An acidic protein surface poses a difficult chemical problem. Its carboxylates are comfortable in water, and a binder must compensate for every one it strips of solvent. The target here, an acyl carrier protein from Streptomyces, presented such a site, largely helical and rich in aspartate and glutamate.

Target sequence: MERQELVLIIEKALSEVLERPVSGLTEETALFDELQLTSLAVLGMLMSVEEATGISVDPEGLDIDDLRTLGSFADYVEAAIREEEIHKEEGTS

Starting binder, a nanobody: QVQLQESGGGLVQAGDSLRLSCAASGRTDRIGSMGWFRQAPGKEREFVAGIRWSDGNTHYADFVKGRFTISRDNVKNTVYLQMNSLKPEDTAVYYCAASVYPYPNLRESRVRYWGQGTQVTVSS

Here is the predicted structure of the unmutated complex.
């Protein structure tokens, strides 16, 4: 999955949970400070991203650093996808 | 599928310098960050320094206080820890660590691959 496609998925998820269009985002956009994302909305965003990407995310495994900015969350999702790929490769003979 | 090999440890005097190296081999294309942890006898393993692979961004534990510098060689898939002004309290086994996550402040729980460790002993 290309990074730009992932960013668009995240933007759509943010629009849905914030119940408004979001625009003008950059990778440095602060999710809590600039978009006022709430803890409840984080769960909604995760569900939307899981549906779009097919990964499984444990909310208790997330760190505040994962959620600081749009870019840090995109980094997290990319790494989670890669971890699932590695796990599948190591599980096949 | 990634192997990490540390080198450069040893016995030195307080005030001396050492340079640790960690060479990564295997499926290194999926490494997001690398760094160093250390474990002194009777203590929990603690983060020392890390570097994000994509851009070289670094993070250091507070106790480093500018004495250590992490760097990398992308061609050799190797990270280095330059340790200056060594103190007896720096005595520990130093472990190379690699994570798929691109955070230079590596978390132990997110470390995918560990080296075997290299002993650093600093005498007064």
């Amino acid at each position: 999955m290309e990074r730009q496609e992932l960013v668009l998925i995240i933007e759509k998820a943010l629009s849905e949970v914030l119940e408004r269009p979001v625009s003008g985002l950059t990778e440095e956009t602060a999710l809590f400070d600039e978009l006022q994302l709430t803890s409840l909305a984080v769960l909604g965003m995760l569900m939307s991203v899981e549906e779009a990407t097919g990964i499984s995310v444990d909310p208790e495994g997330l760190d505040i650093d994962d959620l600081r900015t749009l870019g840090s969350f995109a980094d997290y999702v990319e790494a989670a996808i890669r971890e699932e790929e590695i796990h599948k490769e190591e599980g096949t003979s | 599928q990634v192997q990490l090999q540390e080198s450069g440890g040893g016995l030195v005097q307080a005030g001396d310098s050492l340079r640790l190296s960690c060479a990564a081999s295997g499926r290194t294309d999926r490494i997001g960050s690398m760094g160093w942890f250390r474990q002194a006898p009777g203590k929990e393993r603690e983060f020392v320094a890390g570097i994000r692979w994509s851009d070289g961004n670094t993070h250091y534990a507070d106790f480093v206080k500018g004495r250590f510098t992490i760097s990398r060689d992308n061609v050799k898939n190797t990270v280095y820890l330059q340790m200056n002004s060594l103190k007896p309290e720096d005595t520990a086994v130093y472990y190379c660590a690699a994570s798929v996550y691109p955070y230079p402040n590596l978390r132990e729980s997110r470390v995918r691959y560990w080296g075997q460790g290299t002993q650093v002993t600093v005498s007064s």

All structures and binding outcomes were computer predictions, not measurements. Numbering ran sequentially along each chain, without an antibody scheme. Each variant was built on the best design so far, called the template. At first, the binder met the target through its CDR1 and CDR3 loops.

The first variant had glycine in place of Arg110 in CDR3. This arginine hydrogen-bonded to the backbone of target Gly61, formed a salt bridge with Asp66 and lay against Tyr76. What the mutation did, basically, was reduce predicted binding. No reliable bound structure emerged, probably because glycine has no side chain to make those contacts.

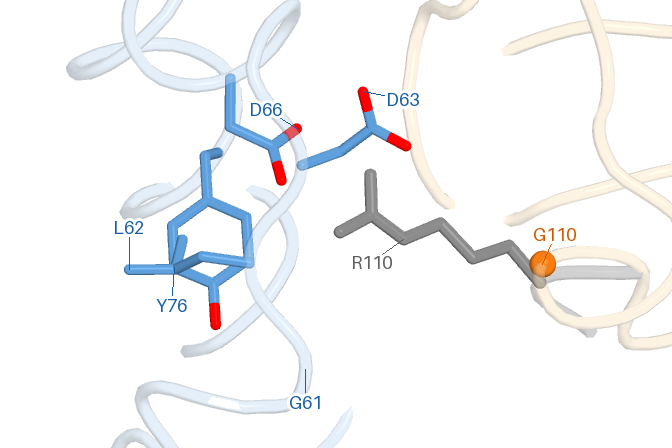
Glycine in place of Arg110, overlaid on the template's pose, with the old residue gray, the new one orange and target residues, including Gly61, Asp66 and Tyr76, blue. In every panel, a dashed line is a polar contact in that particular model; a bond that most other predictions lack is treated as absent in the text.

Next came lysine in place of Tyr101, whose CDR3 ring rested on target Tyr76 and Ala79. Due to this mutation, the modelled interaction was undermined. The binder's placement became uncertain, and a flexible, charged chain presumably suited that nonpolar patch poorly.

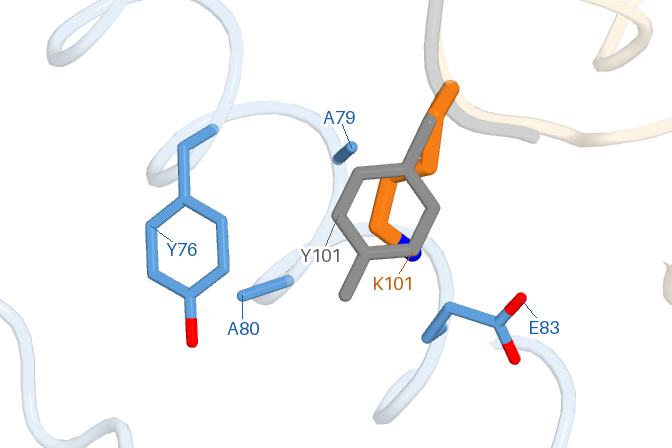
Lysine in place of Tyr101, overlaid on the template's pose beside target Tyr76 and Ala79.

In CDR1, lysine was put in place of Arg30, which touched target Arg82 and Ile86 and paired with Glu89. For this variant, predicted affinity fell relative to the template. No dependable complex was obtained. Since lysine kept the positive charge, arginine's reach or broad guanidinium group may have mattered.

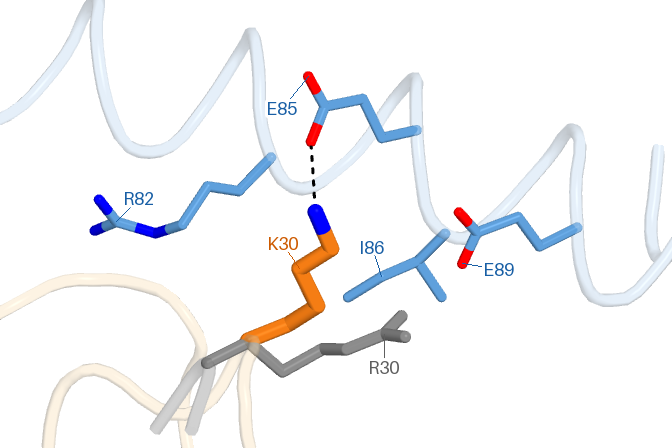
Lysine in place of Arg30, near target Arg82, Ile86 and Glu89.

Another variant had glutamate in place of Arg30, the partner of target Glu89. With this mutation, the binder plausibly bound worse, according to the prediction. Its position was unresolved, although repulsion between the two carboxylates was a reasonable explanation.

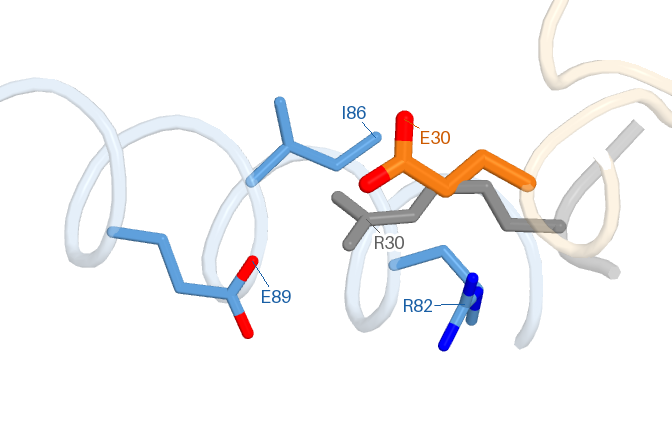
Glutamate in place of Arg30, near target Arg82, Ile86 and Glu89.

In CDR2, asparagine went in place of Asp55, which had no lasting contact with the target. In summary, the prediction was an improvement, and the variant became the template. Asn55 made no steady contact either, but binder Arg52 gained a salt bridge to target Asp75. Removing a negative charge may have freed Arg52 or eased repulsion from the acidic surface.

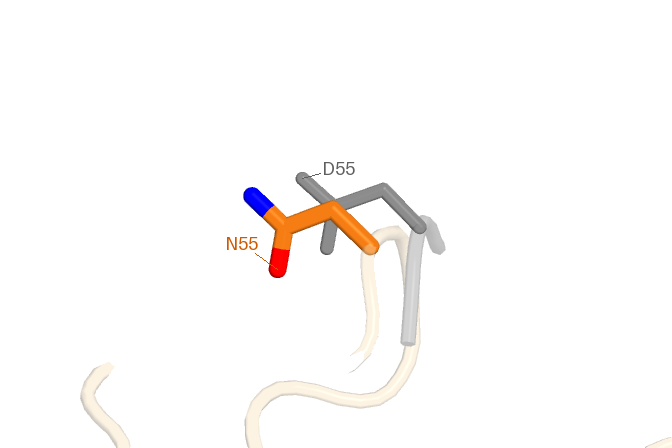
Asparagine in place of Asp55, with no target residue close enough to draw.

Aspartate was then put in place of Arg110, the side chain spanning target Gly61, Asp66 and Tyr76. When it was introduced into the template, computed binding declined sharply. No convincing arrangement was found, probably because a short acid now faced Asp66 where a long cation had paired with it.

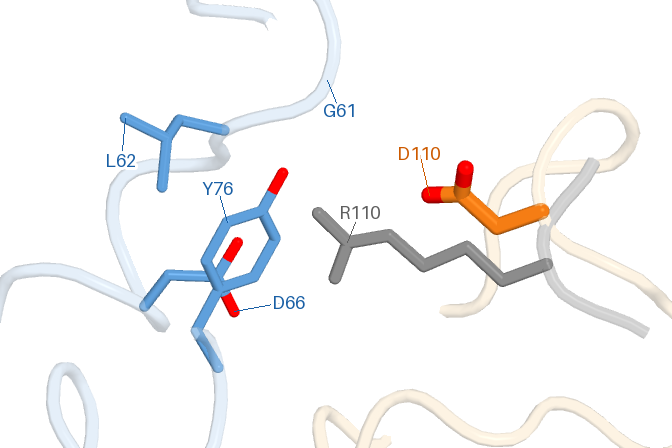
Aspartate in place of Arg110, near target Gly61, Asp66 and Tyr76.

Phenylalanine in place of Tyr101 removed the hydroxyl from the ring lying on target Tyr76 and Ala79. What this did was reduce expected binding. The complex could not be modelled with confidence, and the contacts gave no explanation, as the hydroxyl had shown no hydrogen bond to the target.

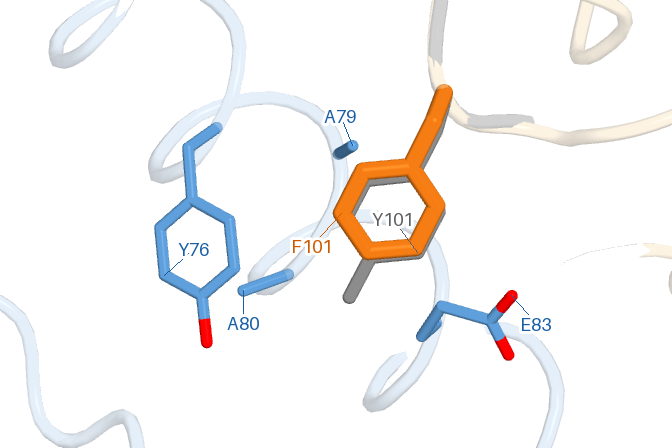
Phenylalanine in place of Tyr101, near target Tyr76, Ala79 and Glu83.

Elsewhere in CDR3, arginine went in place of Asn105, which only grazed target Asp65. Due to this mutation, the predicted interaction was reinforced. Arg105 formed salt bridges with target Asp63 and Asp65, while binder Arg107 gained packing against Asp63. A long cation apparently suited this acidic cluster. The template now carried Asn55 and Arg105.

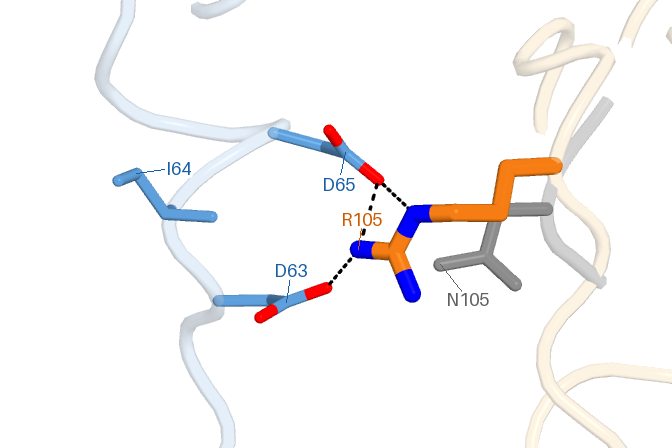
Arginine in place of Asn105, near target Asp63, Ile64 and Asp65.

The next variant had leucine in place of Val100, a CDR3 residue nestled against target Ala79, Arg82 and Glu83. Its predicted affinity fell far below the template's. No bound orientation could be trusted, and the longer side chain may have fitted less easily against the helix.

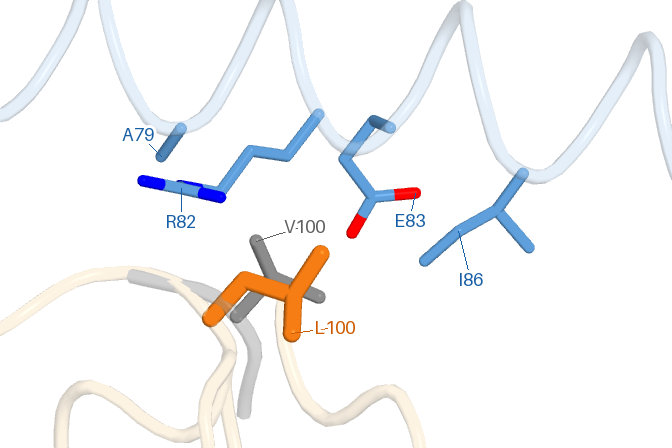
Leucine in place of Val100, near target Ala79, Arg82 and Glu83.

Two mutations then came together: tryptophan in place of Arg30, which contacted target Arg82, Ile86 and Glu89, and arginine in place of Asn57, a CDR2 residue without a stable target partner. With both present, the modelled binder plausibly bound worse. Trp30 still touched Arg82 and Ile86 but had no salt bridge, and Arg57 found no steady partner. The lost charge pair was a likely cause, although neither mutation was tested alone.

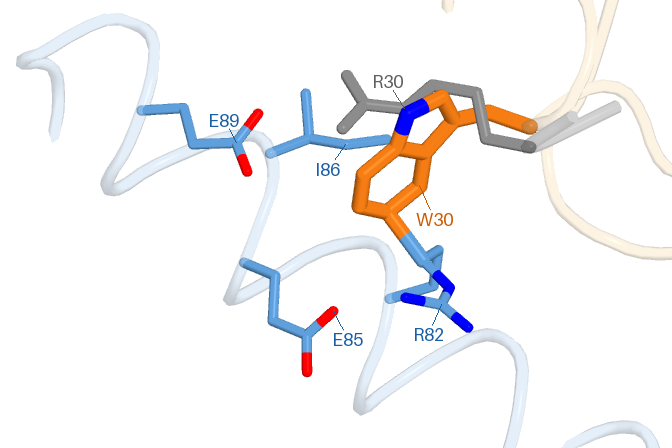
Tryptophan in place of Arg30, near target Arg82, Ile86 and Glu89.

Another pair put leucine in place of Tyr101 and serine in place of Tyr103. The first ring covered target Tyr76 and Ala79. The second lay against target Asp66 and hydrogen-bonded to it and to the Ser72 backbone. In sum, this was a large predicted setback. The binder had no well-defined position, perhaps because two broad aromatic surfaces had gone at once.

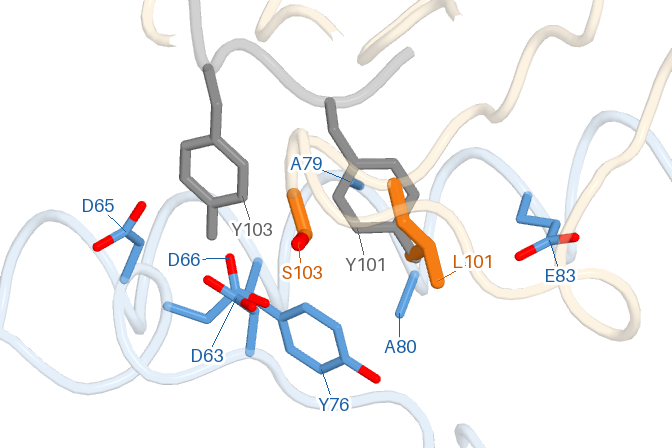
Leucine in place of Tyr101 and serine in place of Tyr103, near target Asp66, Tyr76 and Ala79.

Tryptophan in place of Arg30 was next combined with leucine in place of Val100. The old residues had shared target Arg82, with the arginine also reaching Ile86 and Glu89, and the valine Ala79 and Glu83. When both mutations entered the template, predicted binding declined. Trp30 lay on target Arg82, Glu85 and Ile86, and Leu100 on Arg82, Glu83 and Ile86. Leucine could thus be accommodated here, but the new packing apparently did not repay the loss of the Glu89 and Ala79 contacts.

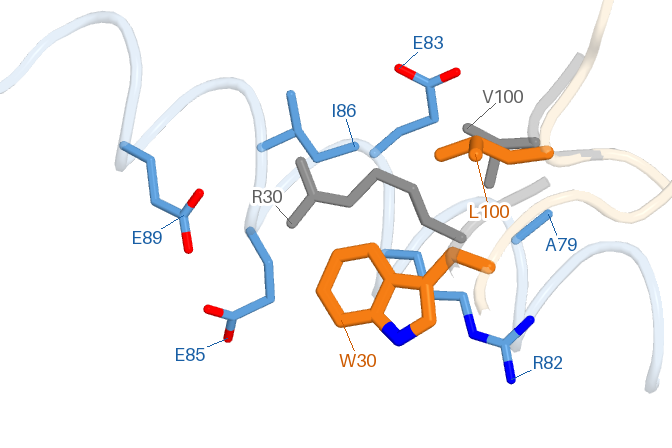
Tryptophan in place of Arg30 and leucine in place of Val100, near target Arg82, Glu83 and Ile86.

Leucine in place of Tyr101 was also tried alone, removing the ring from target Tyr76 and Ala79. Its effect, basically, was to reduce computed binding greatly. No credible complex resulted, suggesting that hydrophobicity could not substitute for a flat ring.

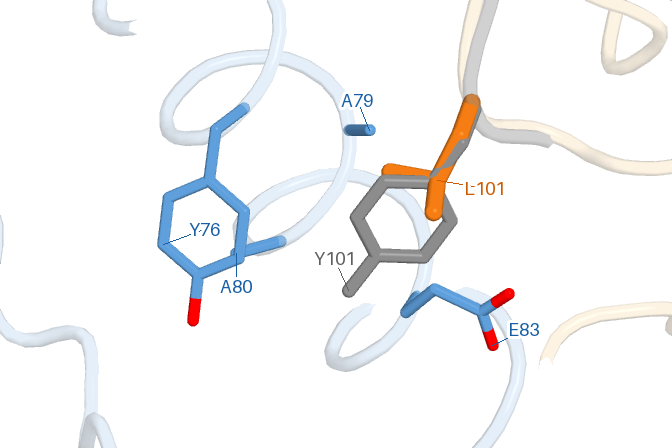
Leucine in place of Tyr101, overlaid on the template's pose beside target Tyr76 and Ala79.

Arginine in place of Asn57, which lacked steady contacts, was then paired with leucine in place of Val100, the neighbour of target Ala79, Arg82 and Glu83. Owing to this pair, the predicted interaction was severely undermined. The binding geometry was uncertain, and since Leu100 alone had behaved similarly, it probably sufficed to explain the loss.

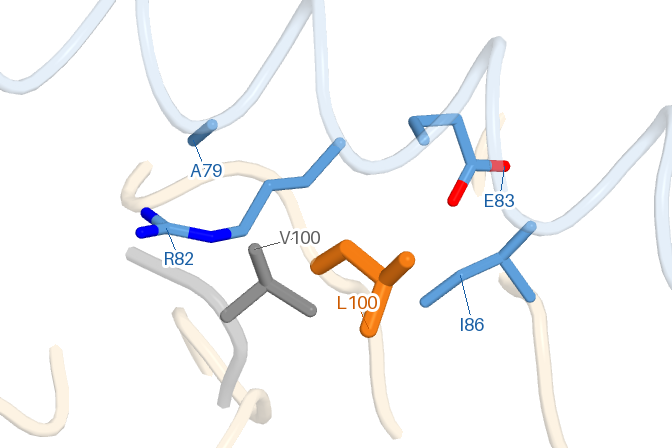
Leucine in place of Val100, near target Ala79, Arg82, Glu83 and Ile86.

A further variant had phenylalanine in place of both Tyr101 and Tyr103. The former touched target Tyr76 and Ala79, and the latter hydrogen-bonded to Asp66 and the Ser72 backbone. For this variant, predicted affinity rose greatly, and it became the template. Phe101 covered target Tyr76, Ala79, Ala80 and Glu83, while Phe103 settled against Ser72, Asp75 and Tyr76. Binder Arg27 lost its salt bridge to target Glu89, and binder Arg30 and Arg107 lost packing against target Arg82 and Asp63, respectively.

Without hydroxyls, the rings may have seated together more snugly on the helix. Phe101 alone had been unfavourable in an earlier template, and Phe103 was never tried alone, so the gain could only be assigned to the pair.

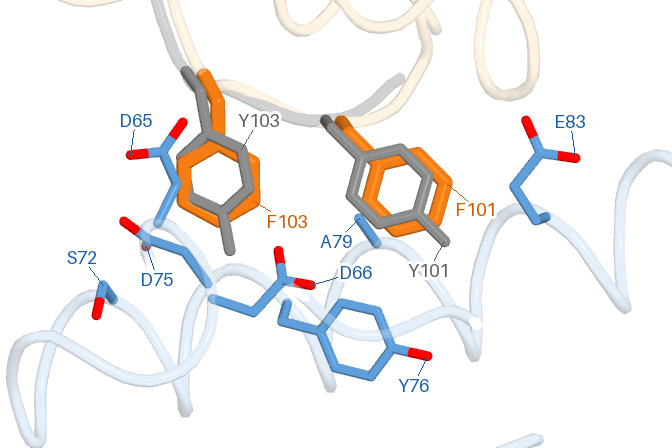
Phenylalanine in place of Tyr101 and Tyr103, near target Ser72, Asp75, Tyr76 and Ala79.

Leucine then went in place of Phe101, which spanned target Tyr76, Ala79, Ala80 and Glu83. With leucine there, the binder plausibly bound far worse, as computed. It could not be placed reliably, again pointing to a need for an aromatic face.

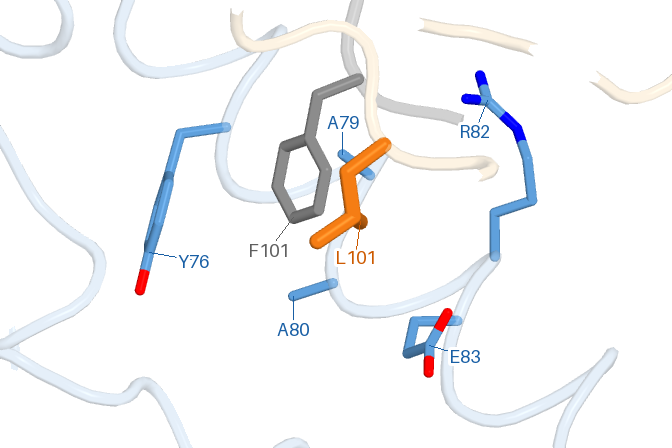
Leucine in place of Phe101, near target Tyr76, Ala79, Ala80 and Glu83.

Tryptophan in place of Arg30 was also joined with leucine in place of Phe101. The arginine now touched target Ile86 and paired with Glu89 and Glu90, while the ring covered the patch around Ala79. In summary, the prediction was a major setback. No clear complex emerged, and Leu101 was probably enough to account for that, leaving tryptophan's share unknown.

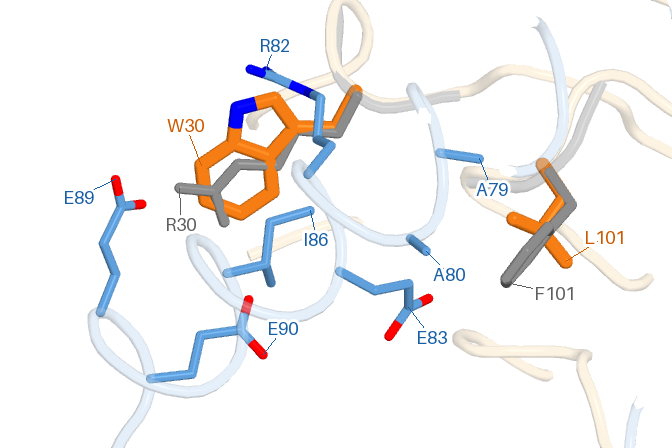
Tryptophan in place of Arg30 and leucine in place of Phe101, overlaid on the template's pose near target Ala79, Ile86, Glu89 and Glu90.

The best design overall carried Asn55, Phe101, Phe103 and Arg105. Its interface was confidently modelled, and its predicted binding was far better than the starting design's.

Final sequence: QVQLQESGGGLVQAGDSLRLSCAASGRTDRIGSMGWFRQAPGKEREFVAGIRWSNGNTHYADFVKGRFTISRDNVKNTVYLQMNSLKPEDTAVYYCAASVFPFPRLRESRVRYWGQGTQVTVSS

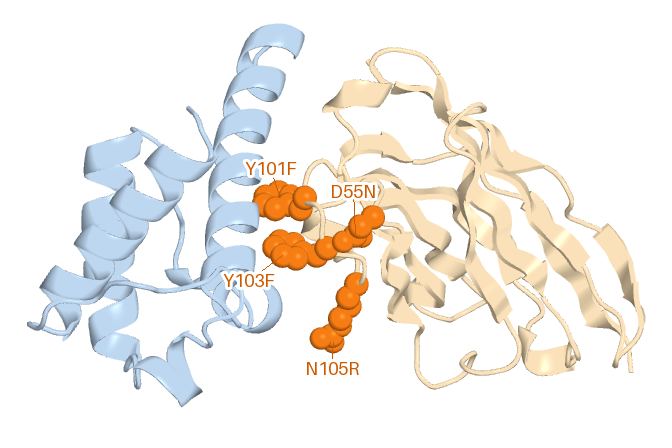
The whole final complex, with the target pale blue, the binder pale orange and side chains that differ from the start as orange spheres.

For this target, the predictions favoured a nonpolar CDR3 core surrounded by positive charge. The core comprised compact Val100, Pro102 and the paired rings of Phe101 and Phe103, lying along the target helix from Ser72 to Glu83. Around it, binder arginines met target acids: Arg30 with Glu89 and Glu90, Arg52 with Asp75, Arg107 with Asp63, Arg110 with Asp66, and Arg112 with Glu83 and Glu90. Binder Tyr113 added a hydrogen bond to Glu90. Neutral Asn55 and cationic Arg105 were also favoured, although the salt bridges of Arg105 were not among the final contacts. The predictions argued against replacing binder Arg30 or Arg110, enlarging Val100 to leucine, or giving up the aromatic ring at position 101.